Mutating a minibinder against a hemerythrin-like protein

The target was a hemerythrin-like domain-containing protein from Burkholderiales.

Target sequence: MTHIPKWSPSLSVHNAVLDEQHIMLIEIVNELLGTLRETPWHPEHAVNLLEEILGLSRRHDALEEQLLDSHNCPTLEQHRAIHRRVEGELQQWLARTQEGLFDKVGLARYLEHFMGHHLAETDMPVKGYLHG

Starting binder sequence: MSSSSSEESQRVLFLAELLKRMLYRRRRGRSGSVRRVRRFFKEIIRKSSPSIIQPLAEYIESLGDPDLREIYEEIVR

The predicted pose of the binder on its target:
Amino acid sequence: MTHIPKWSPSLSVHNAVLDEQHIMLIEIVNELLGTLRETPWHPEHAVNLLEEILGLSRRHDALEEQLLDSHNCPTLEQHRAIHRRVEGELQQWLARTQEGLFDKVGLARYLEHFMGHHLAETDMPVKGYLHG
Amino acid sequence: MSSSSSEESQRVLFLAELLKRMLYRRRRGRSGSVRRVRRFFKEIIRKSSPSIIQPLAEYIESLGDPDLREIYEEIVR
Repeated sequence: MTHIPKWSPSLSVHNAVLDEQHIMLIEIVNELLGTLRETPWHPEHAVNLLEEILGLSRRHDALEEQLLDSHNCPTLEQHRAIHRRVEGELQQWLARTQEGLFDKVGLARYLEHFMGHHLAETDMPVKGYLHG
Repeated sequence: MSSSSSEESQRVLFLAELLKRMLYRRRRGRSGSVRRVRRFFKEIIRKSSPSIIQPLAEYIESLGDPDLREIYEEIVR
């Protein structure tokens, strides 16, 4: 069984747009994990899915930061720093995959960690500042 | 940065993004993936105020992509 969180109401940050973005992000990550297990392997599909993950993450993070700022979240700058680090990590994985330096096991472990940490460790602690 | 803080405006943008993902996946022959995104799109529409339909249609039209408009019309018909 591939280990990434399933969406459930317990993961809600009580903002419908952010929740919908989380649901879509989980779906894309699951699709990429599936692609990494395919035979034959399809590197161009993996690149496209990583591009989708990075693009959605940037839009999601920008909206989160806007909401945290407008609600005067005291840990906003810590949250921004986490977002920039994770976006940089995703960009690095994208670049490696585009260059043909394929570490499928490492990427799969990263993606599982990425989704789990994003939901549980990054967004849930500040959900009181994300209400829509 | 944000000229609109409206949840409805952000939903319009997100729904348009889902249509673009469906179009991209359809062009690559991934129909099962398209069906899943379509179901999610419809669920968001069902949960939204009916007032979202006009701004969404206007935004889709403003993008000027006939394939995007076609997939939108397939879903809402």

All structures and binding outcomes here were computed predictions, with no experimental measurements behind them.

1. In terms of predicted binding, E7L+F14L was an improvement over the starting binder, and it became the parent sequence. In the binder's first helix, Glu7 had only grazed the target, whereas Leu7 packed against target Val17 and Leu63, natural partners for a nonpolar side chain. Leu14 kept the phenylalanine's contacts with target Glu20, Gln21 and Met24. The binder shifted, and its Gln10 gained a hydrogen bond to target Gln21. Neither mutation could be credited alone.

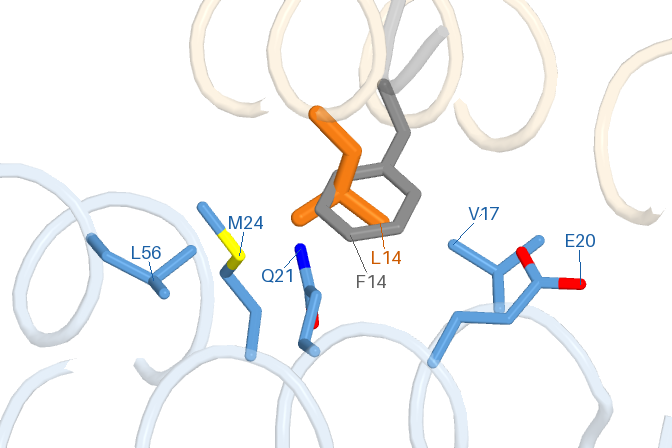
F14L is shown with the old side chain in gray, the new one in orange, and target Val17, Glu20, Gln21, Met24 and Leu56 in blue. Throughout, dashed lines are the polar contacts of just the one model drawn; some don't hold up in repeat predictions, and the text doesn't count them.

2. Per the model, F40V probably impaired recognition of the target severely. Phe40, in the binder's second helix, had rested on target Glu20 and Ile23. Valine may have been too short to cover that surface, although the variant could not be placed reliably enough to examine its contacts.

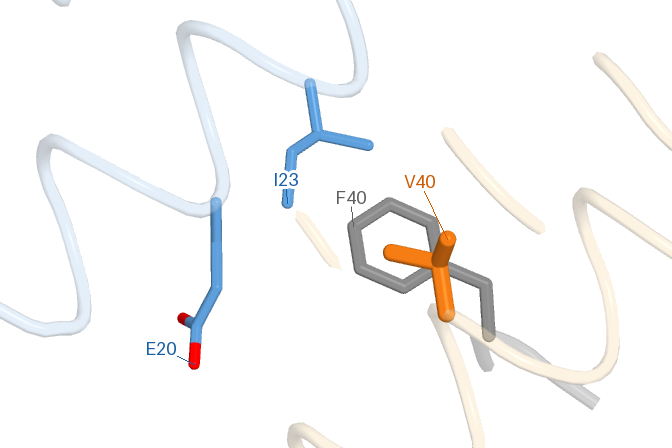
F40V is shown with target Glu20 and Ile23.

3. Weaker binding to the target was computed for R28Y+I44V. Binder Arg28 had skimmed target Glu38 and His42, while Tyr28 lay against target His45. Val44 still touched target Glu20, as isoleucine had. New packing appeared elsewhere, but binder Gln10 lost its hydrogen bond and binder Leu13 left target Arg59, losses that may have outweighed the gains.

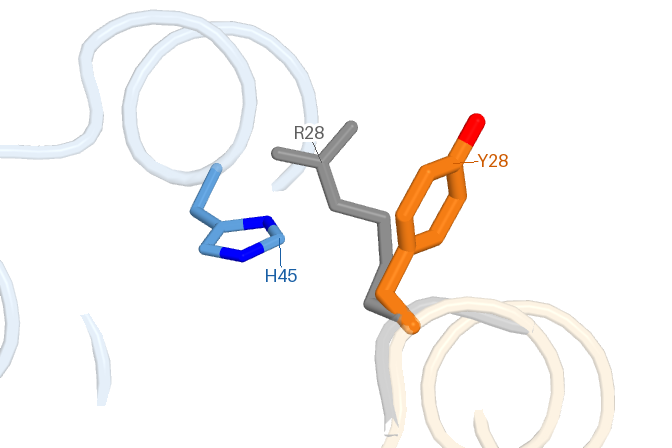
R28Y is shown with target His45, the old binder overlaid on the new pose.

4. Predicted engagement of the target by the E17R variant waned sharply. Binder Glu17 had sat near the like-charged target Glu52, and arginine replaced that repulsion with a salt bridge while also reaching target Ile28. However, the binder moved, pulling its Leu7 off target Leu63 and its Leu13 off target Arg59. A favorable local pairing apparently could not pay for the wider rearrangement.

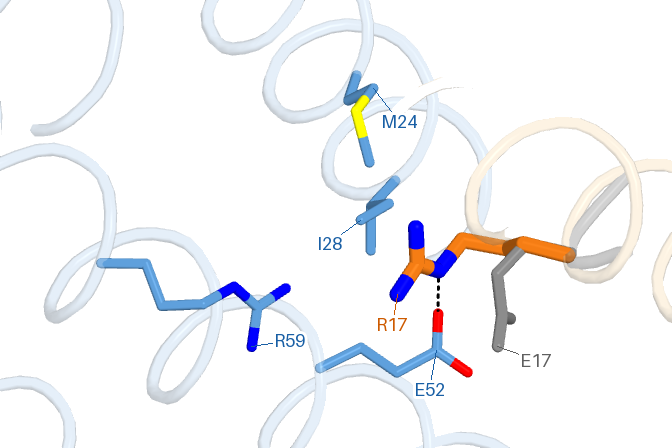
E17R is shown with target Met24, Ile28, Glu52 and Arg59, the old binder overlaid on the new pose.

5. For modelled binding, R28K was neither a gain nor a loss, and the parent sequence was retained. Binder Arg28 had only brushed target Glu38 and His42, and lysine made no lasting contact. Exchanging positive side chains at this fringe position presumably put little at stake.

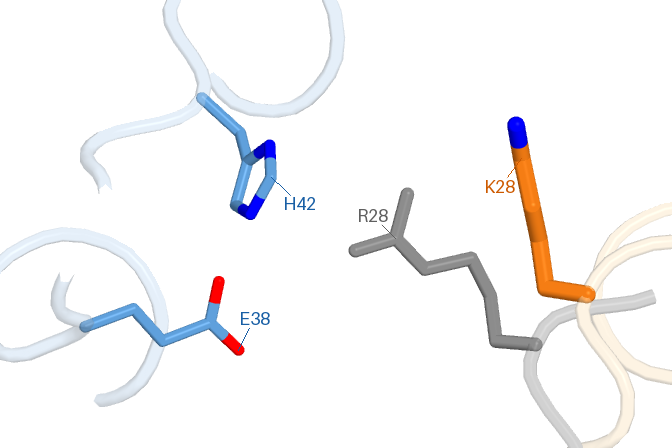
R28K is shown with target Glu38 and His42.

6. The model suggested that F40I+K47S probably impaired recognition. Binder Ile40 kept the contact with target Ile23 but traded target Glu20 for Glu27, while binder position 47 remained marginal to target Glu20. Losing the aromatic ring was a plausible cause, hinting that nonpolar character alone was insufficient, though the mutations were not separated.

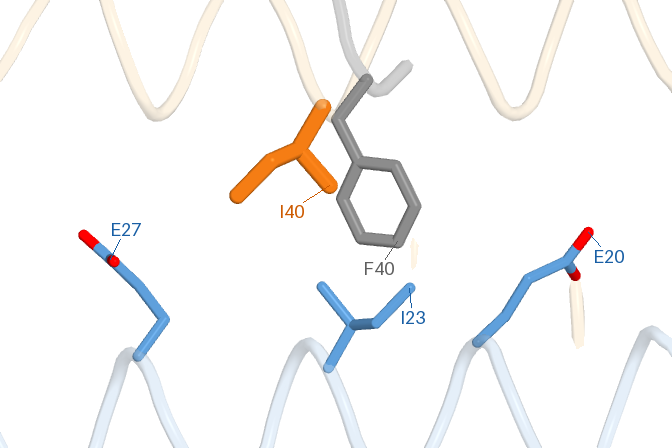
F40I is shown with target Glu20, Ile23 and Glu27.

7. Tighter binding was computed for E17D, which joined E7L+F14L in the parent sequence. Where binder Glu17 had lain near negative target Glu52, Asp17 formed a salt bridge with target Arg59 and packed against target Met24. Shortening the side chain by a methylene group seemed to put the same charge beside a more suitable partner.

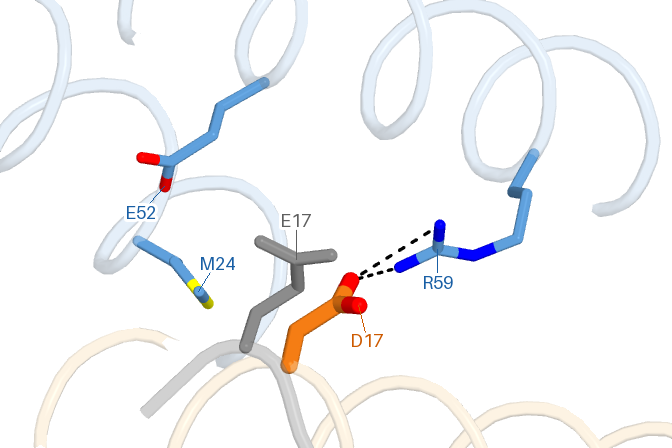
E17D is shown with target Met24, Glu52 and Arg59.

8. Modelled engagement by the R21Q variant waned. Binder Arg21 had lain against target Met24 while forming salt bridges with target Glu31 and Glu52. Glutamine kept the packing and hydrogen-bonded to target Glu52 and Arg59, but the binder adopted a different pose. A neutral amide appeared to be an incomplete substitute for positive charge beside these acids.

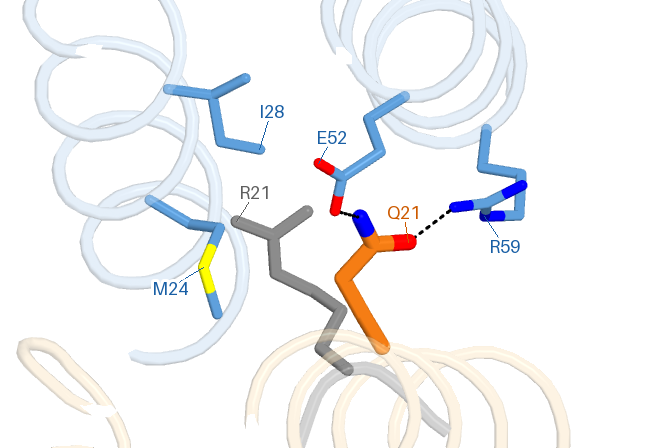
R21Q is shown with target Met24, Ile28, Glu52 and Arg59, the old binder overlaid on the new pose.

9. In predicted binding, L13K+F40Q was a large step backward from the parent sequence. Binder Lys13 packed against target Arg59 as leucine had, but brought a like charge to it. Binder Gln40 gave up the ring's packing on target Glu20 and Ile23 for glancing contact with target Ile23 and Glu27. Either could have hurt, and the latter echoed the earlier Phe40 replacements.

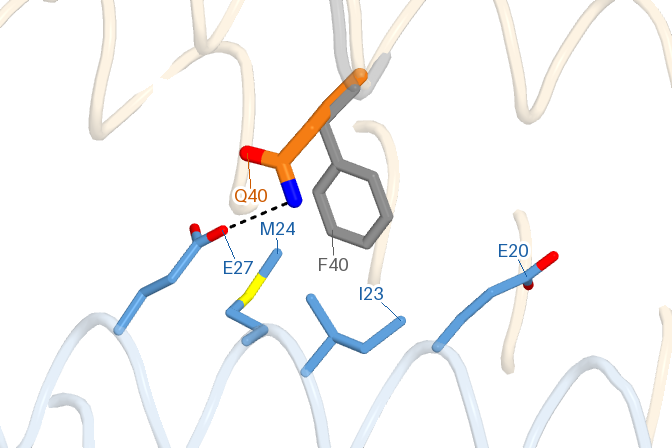
F40Q is shown with target Glu20, Ile23, Met24 and Glu27.

10. According to the model, R21N probably impaired recognition greatly. Binder Asn21 still touched target Met24 and hydrogen-bonded to target Arg59, but the salt bridges to target Glu31 and Glu52 vanished and the pose changed. Unlike the longer glutamine, asparagine made no bond to Glu52, suggesting that reach mattered as well as charge.

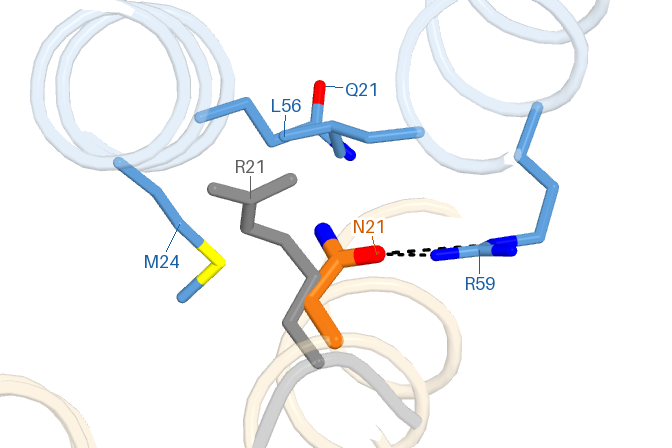
R21N is shown with target Gln21, Met24, Leu56 and Arg59, the old binder overlaid on the new pose.

11. Much weaker binding was computed for R11Q. Binder Arg11 had combined packing on target Val17 with a salt bridge to target Glu20, whereas glutamine held no stable contact. The binder shifted, losing its Leu7 packing and its Gln10 hydrogen bond, so the arginine probably helped hold this end of the first helix in place.

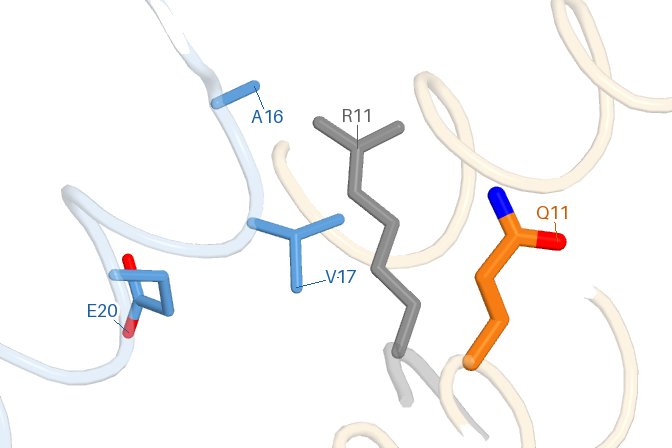
R11Q is shown with target Ala16, Val17 and Glu20.

12. Predicted engagement by the L7F+K47V variant fell steeply. Binder Phe7 left target Val17 and settled against target Leu63, Gln66 and Leu67, while Val47 lost the lysine's faint contact with target Glu20. The pose shifted and binder Arg11 lost its salt bridge. The ring may have been too bulky for leucine's place, although K47V could have contributed.

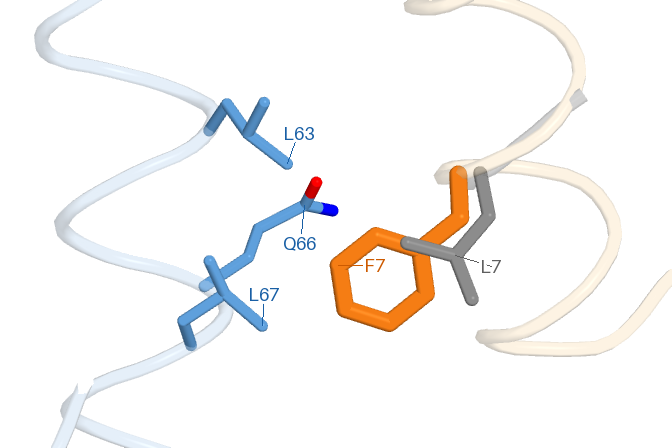
L7F is shown with target Leu63, Gln66 and Leu67, the old binder overlaid on the new pose.

13. In terms of computed binding, L14W was a major setback. Binder Leu14 had packed against target Glu20 and Met24. Tryptophan spread over target Gln21, Met24, Leu56 and Arg59 and hydrogen-bonded to the Leu56 backbone. Yet binder Gln10 lost its bond to target Gln21, and binder Arg21 came off target Met24. The large indole perhaps made its contacts at its neighbors' expense.

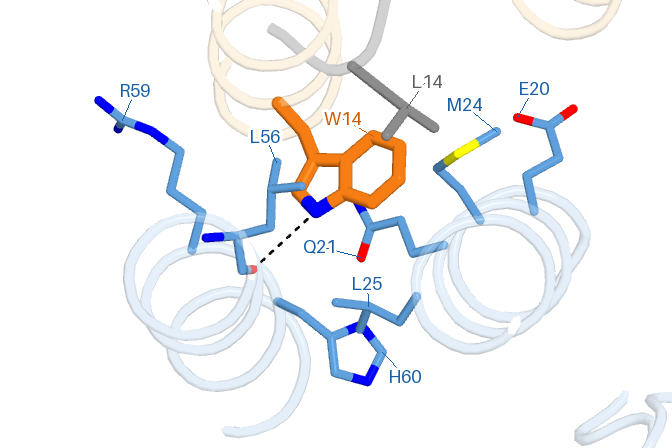
L14W is shown with target residues including Glu20, Gln21, Met24, Leu56 and Arg59.

14. Per the model, S6Y probably left recognition intact, and it was not carried forward. Binder Ser6 had hydrogen-bonded to target Gln66, whereas tyrosine lay against target Leu63 and Gln66. Binder Gln10 also lost its bond to target Gln21, so added packing may have roughly balanced lost hydrogen bonding.

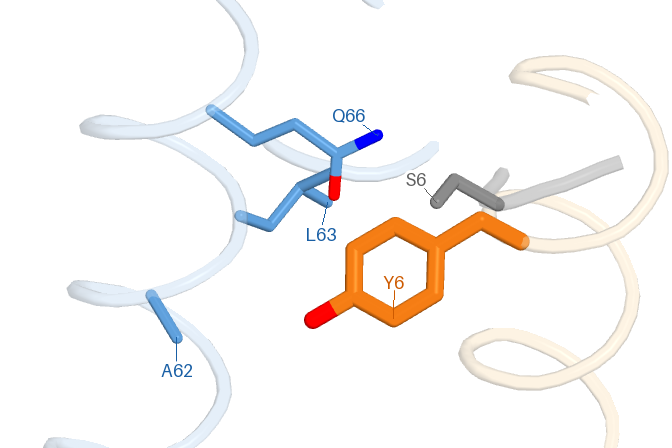
S6Y is shown with target Ala62, Leu63 and Gln66.

15. The computation for R11Y gave far weaker binding. Tyrosine preserved the packing on target Val17 but could not replace the salt bridge to target Glu20. As with R11Q, the pose shifted and binder Leu7 and Gln10 lost contacts. Together, these designs pointed to arginine's charge as the important feature.

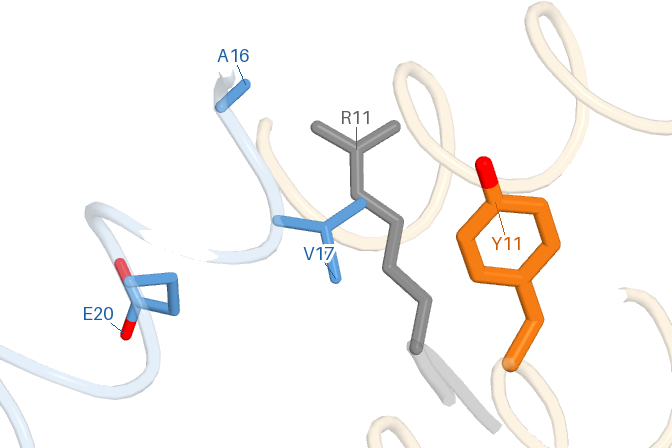
R11Y is shown with target Ala16, Val17 and Glu20.

16. Engagement by the D17N+Y24F variant was predicted to wane. Neutral Asn17 lost the salt bridge to target Arg59 and scarcely met the target. Binder Phe24 kept tyrosine's packing on target His45 and added target Glu31, while binder Arg28 paired with target Glu38. The missing negative charge seemed the likelier cause, but it was not tested alone.

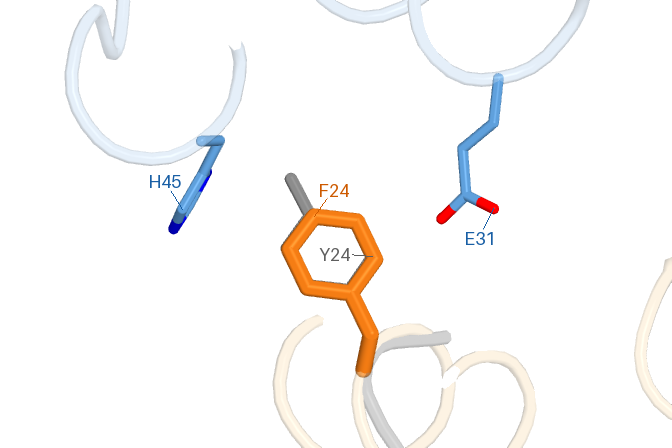
Y24F is shown with target Glu31 and His45, the old binder overlaid on the new pose.

17. For predicted binding, L7V+Y24F was a long step back from the parent sequence. Binder Val7 touched target Val17 but no longer reached target Leu63, and binder Ser6 lost its hydrogen bond to target Gln66. Phe24 stayed against target His45. The contacts implicated the shorter valine, without excluding a cost from removing tyrosine's hydroxyl.

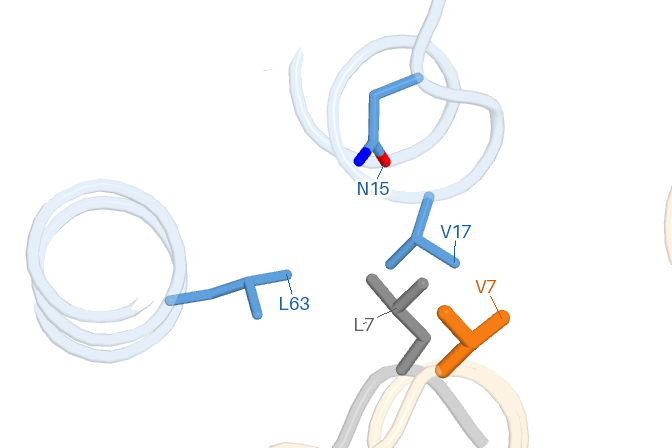
L7V is shown with target Asn15, Val17 and Leu63.

18. The model indicated that L7E+I44M probably impaired recognition severely. Binder Glu7 kept leucine's contacts with target Val17 and Leu63 and added a hydrogen bond to target Asn15, while Met44 remained against target Glu20. The contacts alone did not explain the decline. Burying a charge against nonpolar residues may have been costly, as may the more flexible methionine.

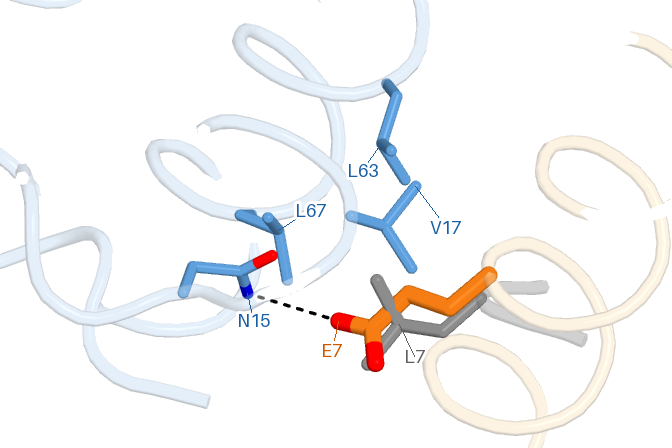
L7E is shown with target Asn15, Val17, Leu63 and Leu67.

19. Tighter binding was computed for R25Y, and it was kept. Binder Arg25 had formed a salt bridge with target Glu31, whereas tyrosine both packed against and hydrogen-bonded to target Glu27. Target Glu31 also lost its bridge to binder Arg21, but gained one to binder Arg30, along with packing and a hydrogen bond from binder Tyr24. The benefit plausibly came from this redistribution of partners across the acidic patch.

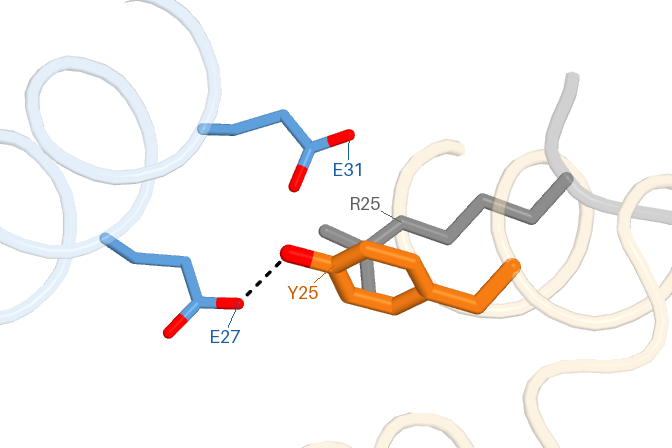
R25Y is shown with target Glu27 and Glu31.

The best design overall carried E7L+F14L+E17D+R25Y. It was predicted to bind far better than the starting binder, and its interface was modelled with confidence.

Final binder sequence: MSSSSSLESQRVLLLADLLKRMLYYRRRGRSGSVRRVRRFFKEIIRKSSPSIIQPLAEYIESLGDPDLREIYEEIVR

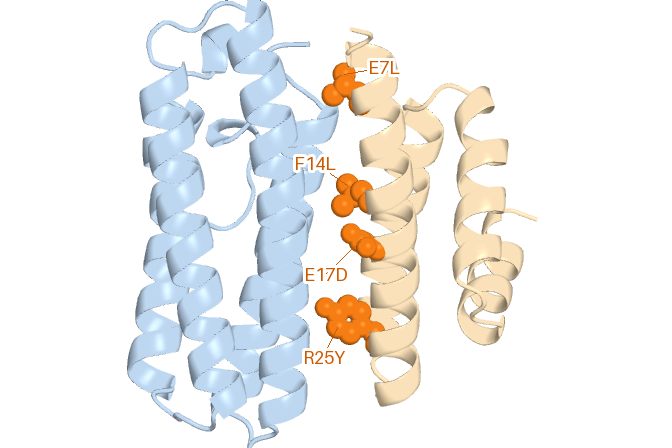
The final complex is shown with the target in pale blue, the binder in pale orange, and side chains that differ from the start as orange spheres.

The predictions favored medium-sized nonpolar side chains along the binder's first helix: Leu7 against target Val17 and Leu63, and Leu14 against target Glu20 and Met24. Tryptophan at position 14 fared poorly, as did paired mutations that made position 7 smaller, bulkier or charged. On the second helix, they favored aromatic Phe40 over target Glu20 and Ile23, and every design replacing it lost ground.

Around this packing, the predictions favored well-placed charges: binder Arg11 for target Glu20, the short Asp17 for target Arg59, and the long Arg21 for target Glu52. Binder Tyr25 suited target Glu27 with its ring and hydroxyl, while binder positions 6 and 28 tolerated tyrosine and lysine, respectively. The changes to avoid, by these predictions, were neutralizing binder positions 11, 17 or 21, reversing the charge at 17, and adding bulk that displaced existing contacts, even when the new side chain gained contacts of its own.